Designing an antibody against ribosomal protein bS20

The target is small ribosomal subunit protein bS20 from Erysipelothrix sp.

Target sequence: MAVIASRKKQVRKNVKKTHHNKHLKSSIRTNVNNFNNAVLANDTELAHQAYKEATKLLDKSVSKNVHNKNFVNRKKSALRKAYNELT

Starting antibody Fv, with each chain numbered sequentially: VH: EVQLVESGGGLVKPGGSLRLSCAASGFTFSRYLMHWVRQAPGKGLEWVSSITRSGRLKYYADSVKGRFTISRDNSGNSLFLQMNSLRVEDTAVYYCARPPREGPSGSERNDYGNWGQGTLVTVSS VL: QSVLTQTPSASGTPGQRVTISCSGSRSNIGKYYTYWFQQFPGAAPQLLIYRNDNRPSGVPARFSGSKSDTSASLAISGLRSEDEAHYYCAAFDSILRWLVFGGGTKVTVL

Predicted structure:
Amino acid sequence: MAVIASRKKQVRKNVKKTHHNKHLKSSIRTNVNNFNNAVLANDTELAHQAYKEATKLLDKSVSKNVHNKNFVNRKKSALRKAYNELT
Amino acid sequence: EVQLVESGGGLVKPGGSLRLSCAASGFTFSRYLMHWVRQAPGKGLEWVSSITRSGRLKYYADSVKGRFTISRDNSGNSLFLQMNSLRVEDTAVYYCARPPREGPSGSERNDYGNWGQGTLVTVSS
Amino acid sequence: QSVLTQTPSASGTPGQRVTISCSGSRSNIGKYYTYWFQQFPGAAPQLLIYRNDNRPSGVPARFSGSKSDTSASLAISGLRSEDEAHYYCAAFDSILRWLVFGGGTKVTVL
């Protein structure tokens, strides 16, 4: 029982971690898409909100080992360049 | 005073090319996303293309994608539309347009959005 | 077909109130700012209302915009003969990923 329960606990942790990682990646994609749409719509308020949230989630993805630092830095740089396109 | 002046329209055969220009003055052109909008004779307004202030991002209506190229020269205060493989349905008055500014104070006094007078493109045999 | 639906015409006598509707969806008017343009015959469009309900400097107060859910309205109070023109609504659409216009409303002053 103890050995079987320990293996079941590890399986539950792995499934939960996988679900969190997919949700985090999906949330990043959603906020990047919202940002790109706000830029096209020339909507500074929506763009600012989506920029802040996408940046926050990207930083979180490094601390959760979902994305490496280099990927996140490149993505944040691209977002900042696009945000600077707004007046 | 803010001015947008389009030029380069004319009569062209199907399959031909034209390059439209829009000369901007009276504002800091490089701070603005710009649009091309067209209006077929007797019809409503149709968005054609947009370009961000640096020119890094460019967007096109599906009807013109692959045939038209938007560009800008910020040092020369000019917006351009290269139109290739022209079709009869491209016949329209083409306007360049500056959107209203979305700054923290809302629209600035000269930033409420402006349109040029338009340039006529006629595609006909 | 225009993505935003406008009644093709409206009319009134001087002094009356005329309202023009612009019907959209959650992907455009329901999420993004609505703009209104006035176009006199033979002239370029001019911005009349921006960000749903704001008037640029120089636009008379008798023009007002409003928005509810996925629809926008332009009202002209105290109609004048000089208001005879075409009126277009516009908004960004996130599904089409570009600016969309209504088909236009011709306002006639009787």
């Amino acid at each position: 029982m103890a050995v079987i329960a320990s293996r079941k606990k590890q399986v539950r942790k792995n499934v939960k971690k996988t679900h969190h990682n997919k949700h985090l990646k999906s949330s990043i994609r959603t906020n990047v898409n919202n940002f790109n749409n706000a830029v096209l719509a020339n909507d500074t308020e929506l763009a600012h909100q989506a920029y802040k949230e996408a940046t926050k989630l990207l930083d979180k993805s490094v601390s959760k080992n979902v994305h490496n630092k280099n990927f996140v830095n490149r993505k944040k740089s691209a977002l900042r360049k696009a945000y600077n396109e707004l007046t | 005073e803010v001015q947008l002046v389009e030029s380069g329209g004319g009569l062209v055969k199907p399959g031909g090319s034209l390059r439209l220009s829009c000369a901007a003055s009276g504002f800091t052109f490089s701070r603005y996303l710009m649009h091309w909008v067209r209006q077929a004779p007797g019809k409503g307004l149709e968005w054609v293309s947009s370009i961000t202030r640096s020119g890094r991002l460019k967007y096109y209506a599906d009807s013109v994608k692959g045939r038209f190229t938007i560009s800008r020269d910020n040092s020369g205060n000019s917006l351009f539309l290269q139109m290739n493989s022209l079709r009869v349905e491209d016949t329209a008055v083409y306007y360049c347009a500056r959107p209203p500014r979305e700054g923290p104070s809302g629209s600035e006094r000269n930033d409420y959005g402006n349109w040029g007078q338009g340039t006529l493109v006629t595609v006909s045999s | 077909q225009s993505v935003l639906t406008q009644t093709p015409s409206a009319s009134g006598t001087p002094g009356q109130r005329v309202t023009i509707s612009c019907s959209g969806s959650r992907s455009n008017i329901g999420k993004y700012y609505t703009y209104w343009f006035q176009q006199f015959p033979g002239a370029a469009p001019q911005l009349l209302i921006y960000r749903n309900d704001n008037r640029p400097s120089g636009v008379p107060a008798r023009f007002s915009g409003s928005k509810s859910d996925t629809s926008a309205s332009l009202a002209i109070s105290g109609l004048r003969s000089e208001d005879e023109a075409h009126y277009y609504c516009a908004a960004f659409d996130s599904i089409l990923r570009w600016l969309v216009f209504g088909g236009g409303t011709k306002v006639t002053v009787l």

All structures and binding effects here are computational predictions, not experimental measurements.

Round 1 changes heavy threonine 52 to asparagine, heavy tyrosine 59 to methionine and light phenylalanine 92 to serine. The threonine hydrogen-bonds to target Glu85, the tyrosine rests on target Leu40, and the phenylalanine covers target Asn37, Leu40 and Ala41. The predicted verdict is strongly destabilizing for binding. No reliable bound arrangement emerges, and no single replacement can be blamed. The starting design remains the reference, the best so far.

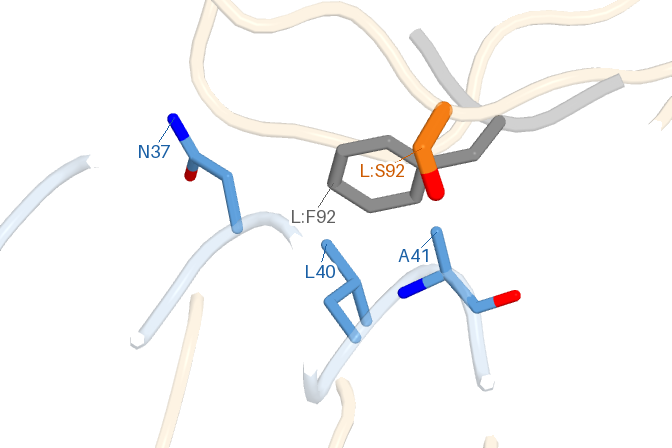
Light phenylalanine 92 to serine near target Asn37, Leu40 and Ala41, with the old side chain gray, the new orange and the target blue. The close-ups each come from a single predicted structure, whose polar contacts are dashed; the description keeps to bonds found in a majority of the models.

Round 2 changes heavy arginine 56 to leucine in CDR-H2, where the arginine only grazes target Ala78, Lys81 and Glu85. When leucine is introduced, predicted binding improves, making this the reference. It packs against target Lys81 and Glu85, while heavy Leu57 gains contact with target Ala82. Leucine probably suits the hydrocarbon stems of those charged residues and removes a positive charge near the lysine.

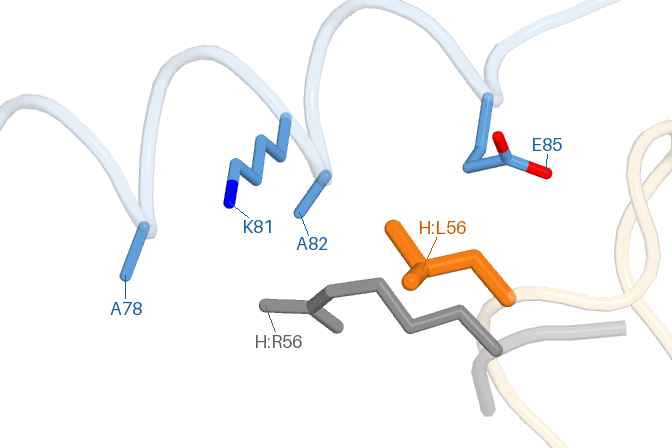
Heavy arginine 56 to leucine beside target Ala78, Lys81, Ala82 and Glu85.

Round 3 changes heavy serine 54 to arginine, light asparagine 52 to serine and light phenylalanine 92 to valine. The serine hydrogen-bonds to target Glu85, the asparagine has no lasting contact, and the phenylalanine covers target Asn37, Leu40 and Ala41. The computed call is a gain, and all three carry forward. Heavy Arg54 forms a salt bridge with target Glu85, light Val92 covers target Leu40 and Ala41, and light Ser52 makes no stable contact. Elsewhere, heavy Leu57 reaches target Val39 and heavy Tyr59 bonds to the target Asn36 backbone, while light Arg97 loses its bond to target Asn37. This round cannot apportion the credit.

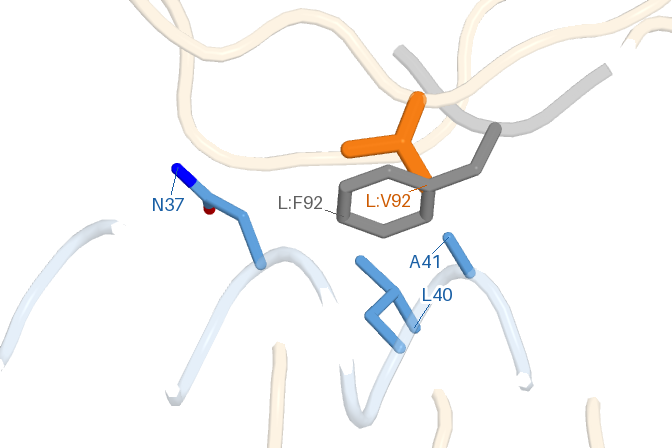
Light phenylalanine 92 to valine beside target Asn37, Leu40 and Ala41.

Round 4 changes light lysine 31 to valine, light valine 92 to serine and light arginine 97 to asparagine. The lysine hydrogen-bonds to target Asn34, the valine meets target Leu40 and Ala41, and the arginine brushes target Asn33, Asn37 and Leu40. Predicted binding shows a large decrease, and the reference stands. The complex cannot be modelled confidently. Both variants with light Ser92 fare badly, suggesting a need for hydrophobic cover there, though neither isolates it.

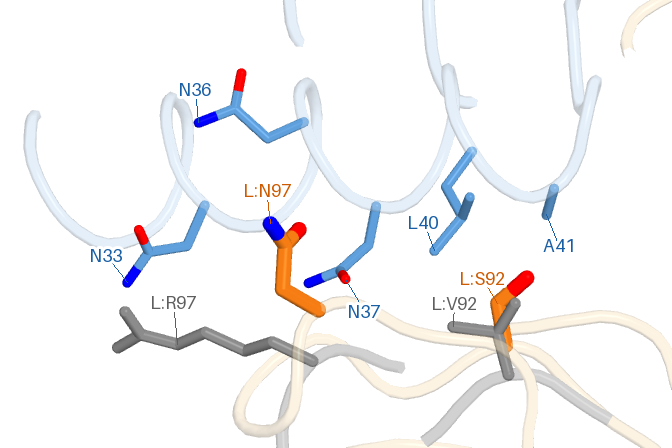
Light valine 92 to serine and arginine 97 to asparagine near target Asn33, Asn37, Leu40 and Ala41.

Round 5 changes light tyrosine 32 to phenylalanine in CDR-L1, where the ring lies against target Asn37, Ala41 and Leu46. This greatly weakens predicted binding and is dropped. Only a hydroxyl is removed, yet no dependable pose remains. The tyrosine's contacts do not explain why.

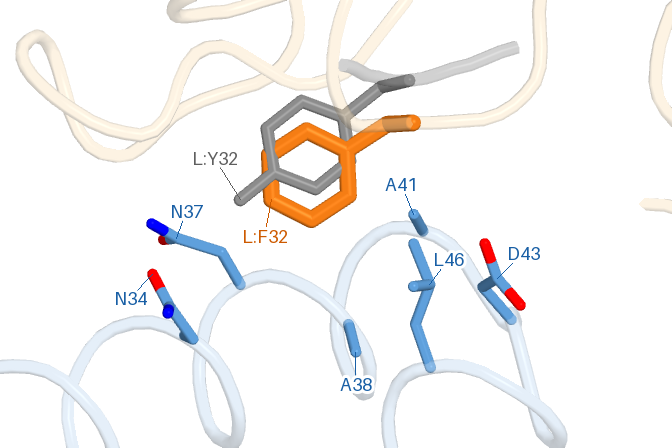
Light tyrosine 32 to phenylalanine near target Asn37, Ala41 and Leu46.

Round 6 changes heavy arginine 53 to tyrosine. This CDR-H2 arginine hydrogen-bonds to the backbone of target Asn84, Glu85 and Thr87. The variant is expected to grip far more loosely than the reference and is set aside. Tyrosine keeps the main-chain bond to target Glu85 and packs on it and Leu86, but loses the side-chain bonds. A flexible, positive donor probably suits the exposed carbonyls at this helix end better.

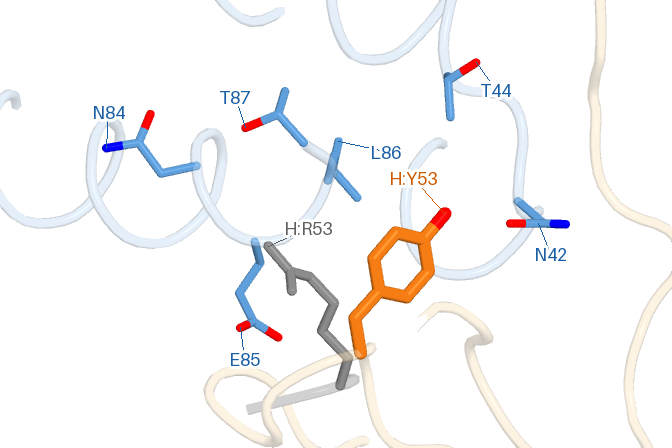
Heavy arginine 53 to tyrosine beside target Asn84, Glu85, Leu86 and Thr87.

Round 7 changes heavy tyrosine 59 to isoleucine. The tyrosine lies on target Asn36 and Leu40 and hydrogen-bonds to the Asn36 backbone. The modelled verdict is strongly destabilizing, so tyrosine stays. No convincing complex results, plausibly because isoleucine offers neither the broad ring nor the hydroxyl.

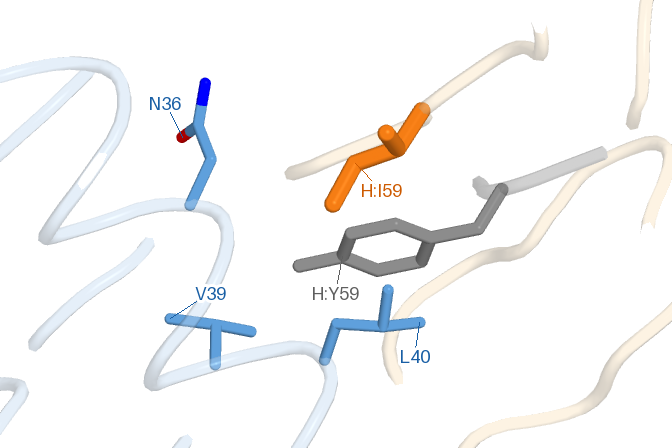
Heavy tyrosine 59 to isoleucine near target Asn36, Val39 and Leu40.

Round 8 changes light leucine 99 to threonine in CDR-L3, where the leucine presses against target Leu40. With threonine introduced, predicted binding declines sharply, and leucine is kept. Threonine hardly reaches target Leu40, although heavy Trp47 now contacts it. The shorter, more polar side chain probably covers it poorly.

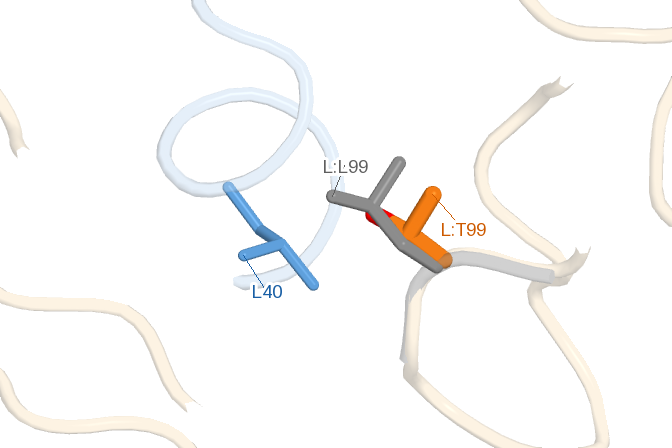
Light leucine 99 to threonine beside target Leu40.

Round 9 returns heavy arginine 54 to serine, replacing a residue that packs against target Glu85 and forms a salt bridge with it. The computed call is a large loss, so arginine stays. Serine still hydrogen-bonds to the glutamate, but the charge pairing and packing disappear, as does heavy Leu57's contact with target Val39. This isolates one replacement from round 3 and suggests that arginine's charge and length contributed there.

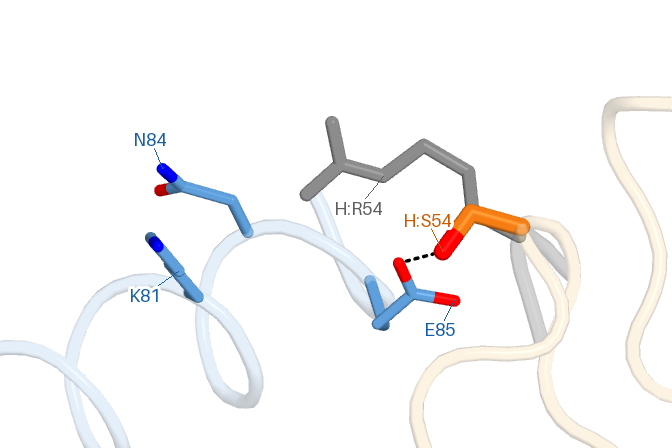
Heavy arginine 54 to serine beside target Lys81, Asn84 and Glu85.

Round 10 changes heavy threonine 52 to histidine. The threonine nestles against target Glu85 and hydrogen-bonds to it. Predicted binding shows a steep decrease, and the reference is unchanged. No trustworthy pose is found. Histidine may be too bulky here, as asparagine may have been in round 1.

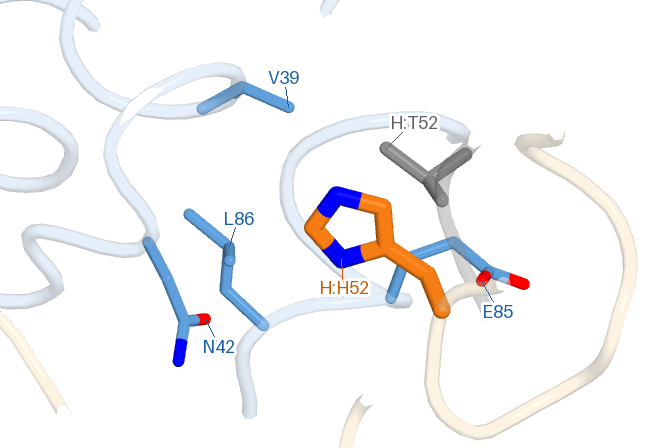
Heavy threonine 52 to histidine near target Val39, Asn42, Glu85 and Leu86.

Round 11 changes heavy serine 50 to phenylalanine, light valine 92 to phenylalanine and light leucine 99 to tryptophan. The serine skims target Leu40, while the other two pack against it. Together they leave predicted binding about as it is and are not adopted. Both phenylalanines contact target Leu40, and the tryptophan bonds to its backbone. However, heavy Leu56, Leu57 and Tyr59 each lose an interaction, so gains and losses may cancel.

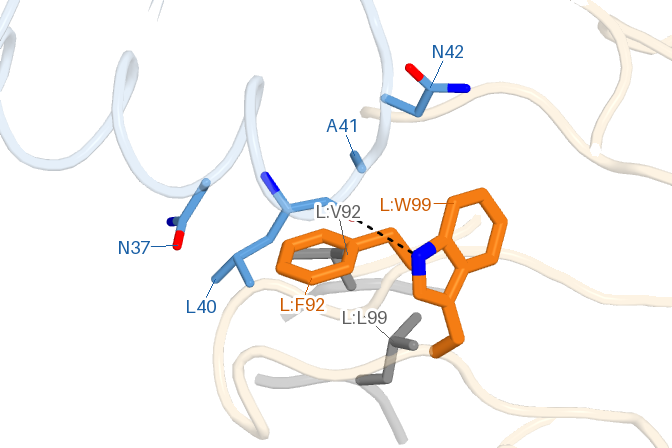
Light valine 92 to phenylalanine and leucine 99 to tryptophan beside target Asn37, Leu40, Ala41 and Asn42.

Round 12 changes light tryptophan 98 to alanine in CDR-L3, where the tryptophan makes only glancing contact with target Leu40. The binder is now expected to grip far more tightly and becomes the reference. Alanine likewise scarcely meets target Leu40, but heavy framework Trp47 packs against it. Removing bulk may let the interface settle, though that same contact appeared in round 8 and cannot alone explain the gain.

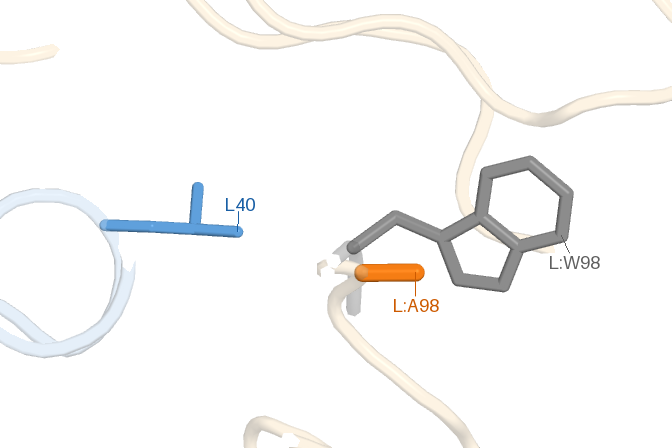
Light tryptophan 98 to alanine beside target Leu40.

Round 13 changes heavy glutamate 102 to histidine in CDR-H3, where the glutamate has no persistent target contact. The predicted verdict is neutral, so glutamate stays. Histidine hydrogen-bonds to the target Asn42 backbone, perhaps merely replacing a bond to water.

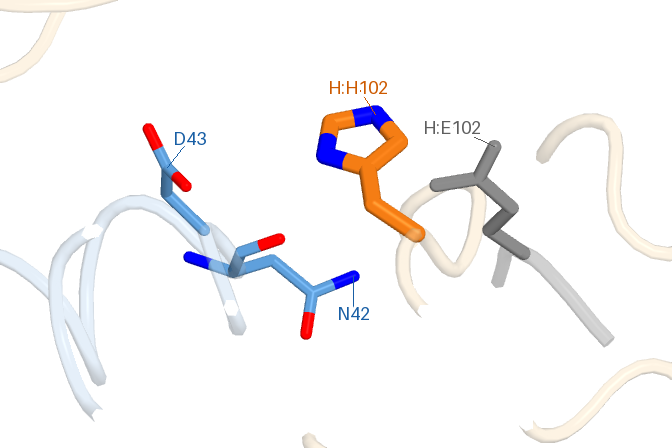
Heavy glutamate 102 to histidine beside target Asn42 and Asp43.

Round 14 changes heavy arginine 53 to lysine, heavy aspartate 111 to arginine and light tyrosine 32 to phenylalanine. The arginine bonds to the backbone of target Asn84, Glu85 and Thr87, the aspartate has no regular contact, and the tyrosine covers target Asn37, Ala41 and Leu46. With these introduced, predicted binding holds steady, and none is kept. Heavy Lys53 retains bonds to target Glu85 and Thr87, while heavy Arg111 engages nothing consistently. Light Phe32 preserves the tyrosine's packing, so the hydroxyl removed in round 5 is apparently not always needed.

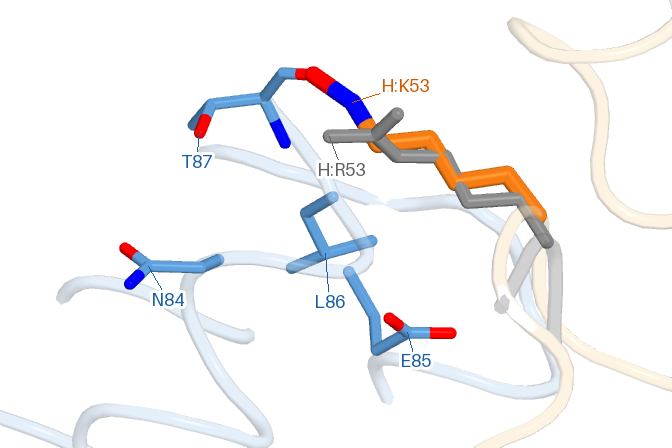
Heavy arginine 53 to lysine beside target Asn84, Glu85, Leu86 and Thr87.

Round 15 changes light arginine 97 to serine, where the arginine only brushes target Asn33, Asn37 and Leu40. The computed call is essentially no change, and the reference stands. Serine hydrogen-bonds to target Asn37, but this position seems to contribute little.

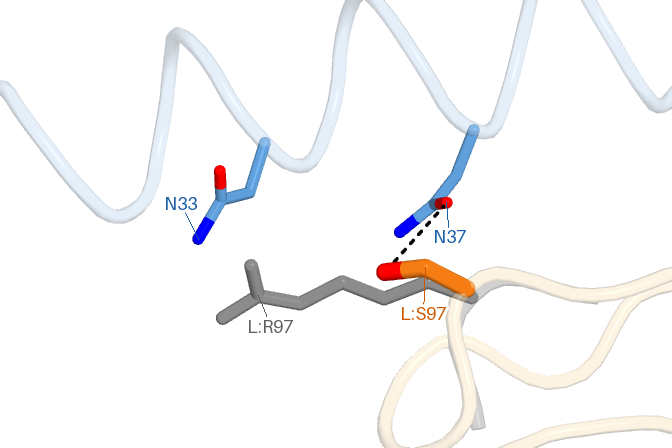
Light arginine 97 to serine beside target Asn33 and Asn37.

The best design comes from round 12, carrying heavy Arg54 and Leu56 with light Ser52, Val92 and Ala98. Its interface is confidently modelled, and its predicted binding is far better than the starting design's.

Final sequence: VH: EVQLVESGGGLVKPGGSLRLSCAASGFTFSRYLMHWVRQAPGKGLEWVSSITRRGLLKYYADSVKGRFTISRDNSGNSLFLQMNSLRVEDTAVYYCARPPREGPSGSERNDYGNWGQGTLVTVSS VL: QSVLTQTPSASGTPGQRVTISCSGSRSNIGKYYTYWFQQFPGAAPQLLIYRSDNRPSGVPARFSGSKSDTSASLAISGLRSEDEAHYYCAAVDSILRALVFGGGTKVTVL

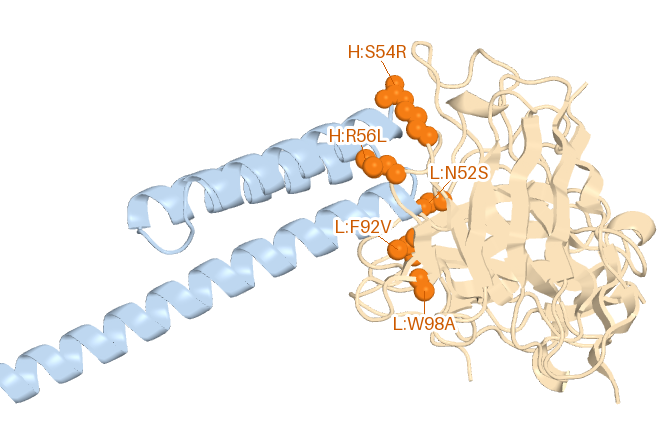
The final complex, with the target pale blue, the binder pale orange and changed side chains as orange spheres.

The predictions favor a binder that holds two parts of this target. Around target Glu85, they favor small, hydrogen-bonding heavy Thr52, a positive donor at heavy 53, arginine at heavy 54 and leucine at heavy 56. Heavy Arg54 keeps its packing and backbone bond in the final model, although the salt bridge is not evident there. Around target Leu40 and Ala41, they favor hydrophobic cover from heavy Tyr59 and light positions 92 and 99, an aromatic ring at light 32, most safely tyrosine, and small alanine at light 98.

They disfavor bulk at heavy 52, tyrosine at heavy 53, serine at heavy 54, loss of the heavy 59 ring, and small polar residues at light 99 and possibly light 92. Extra peripheral hydrogen bonds bring no clear predicted benefit.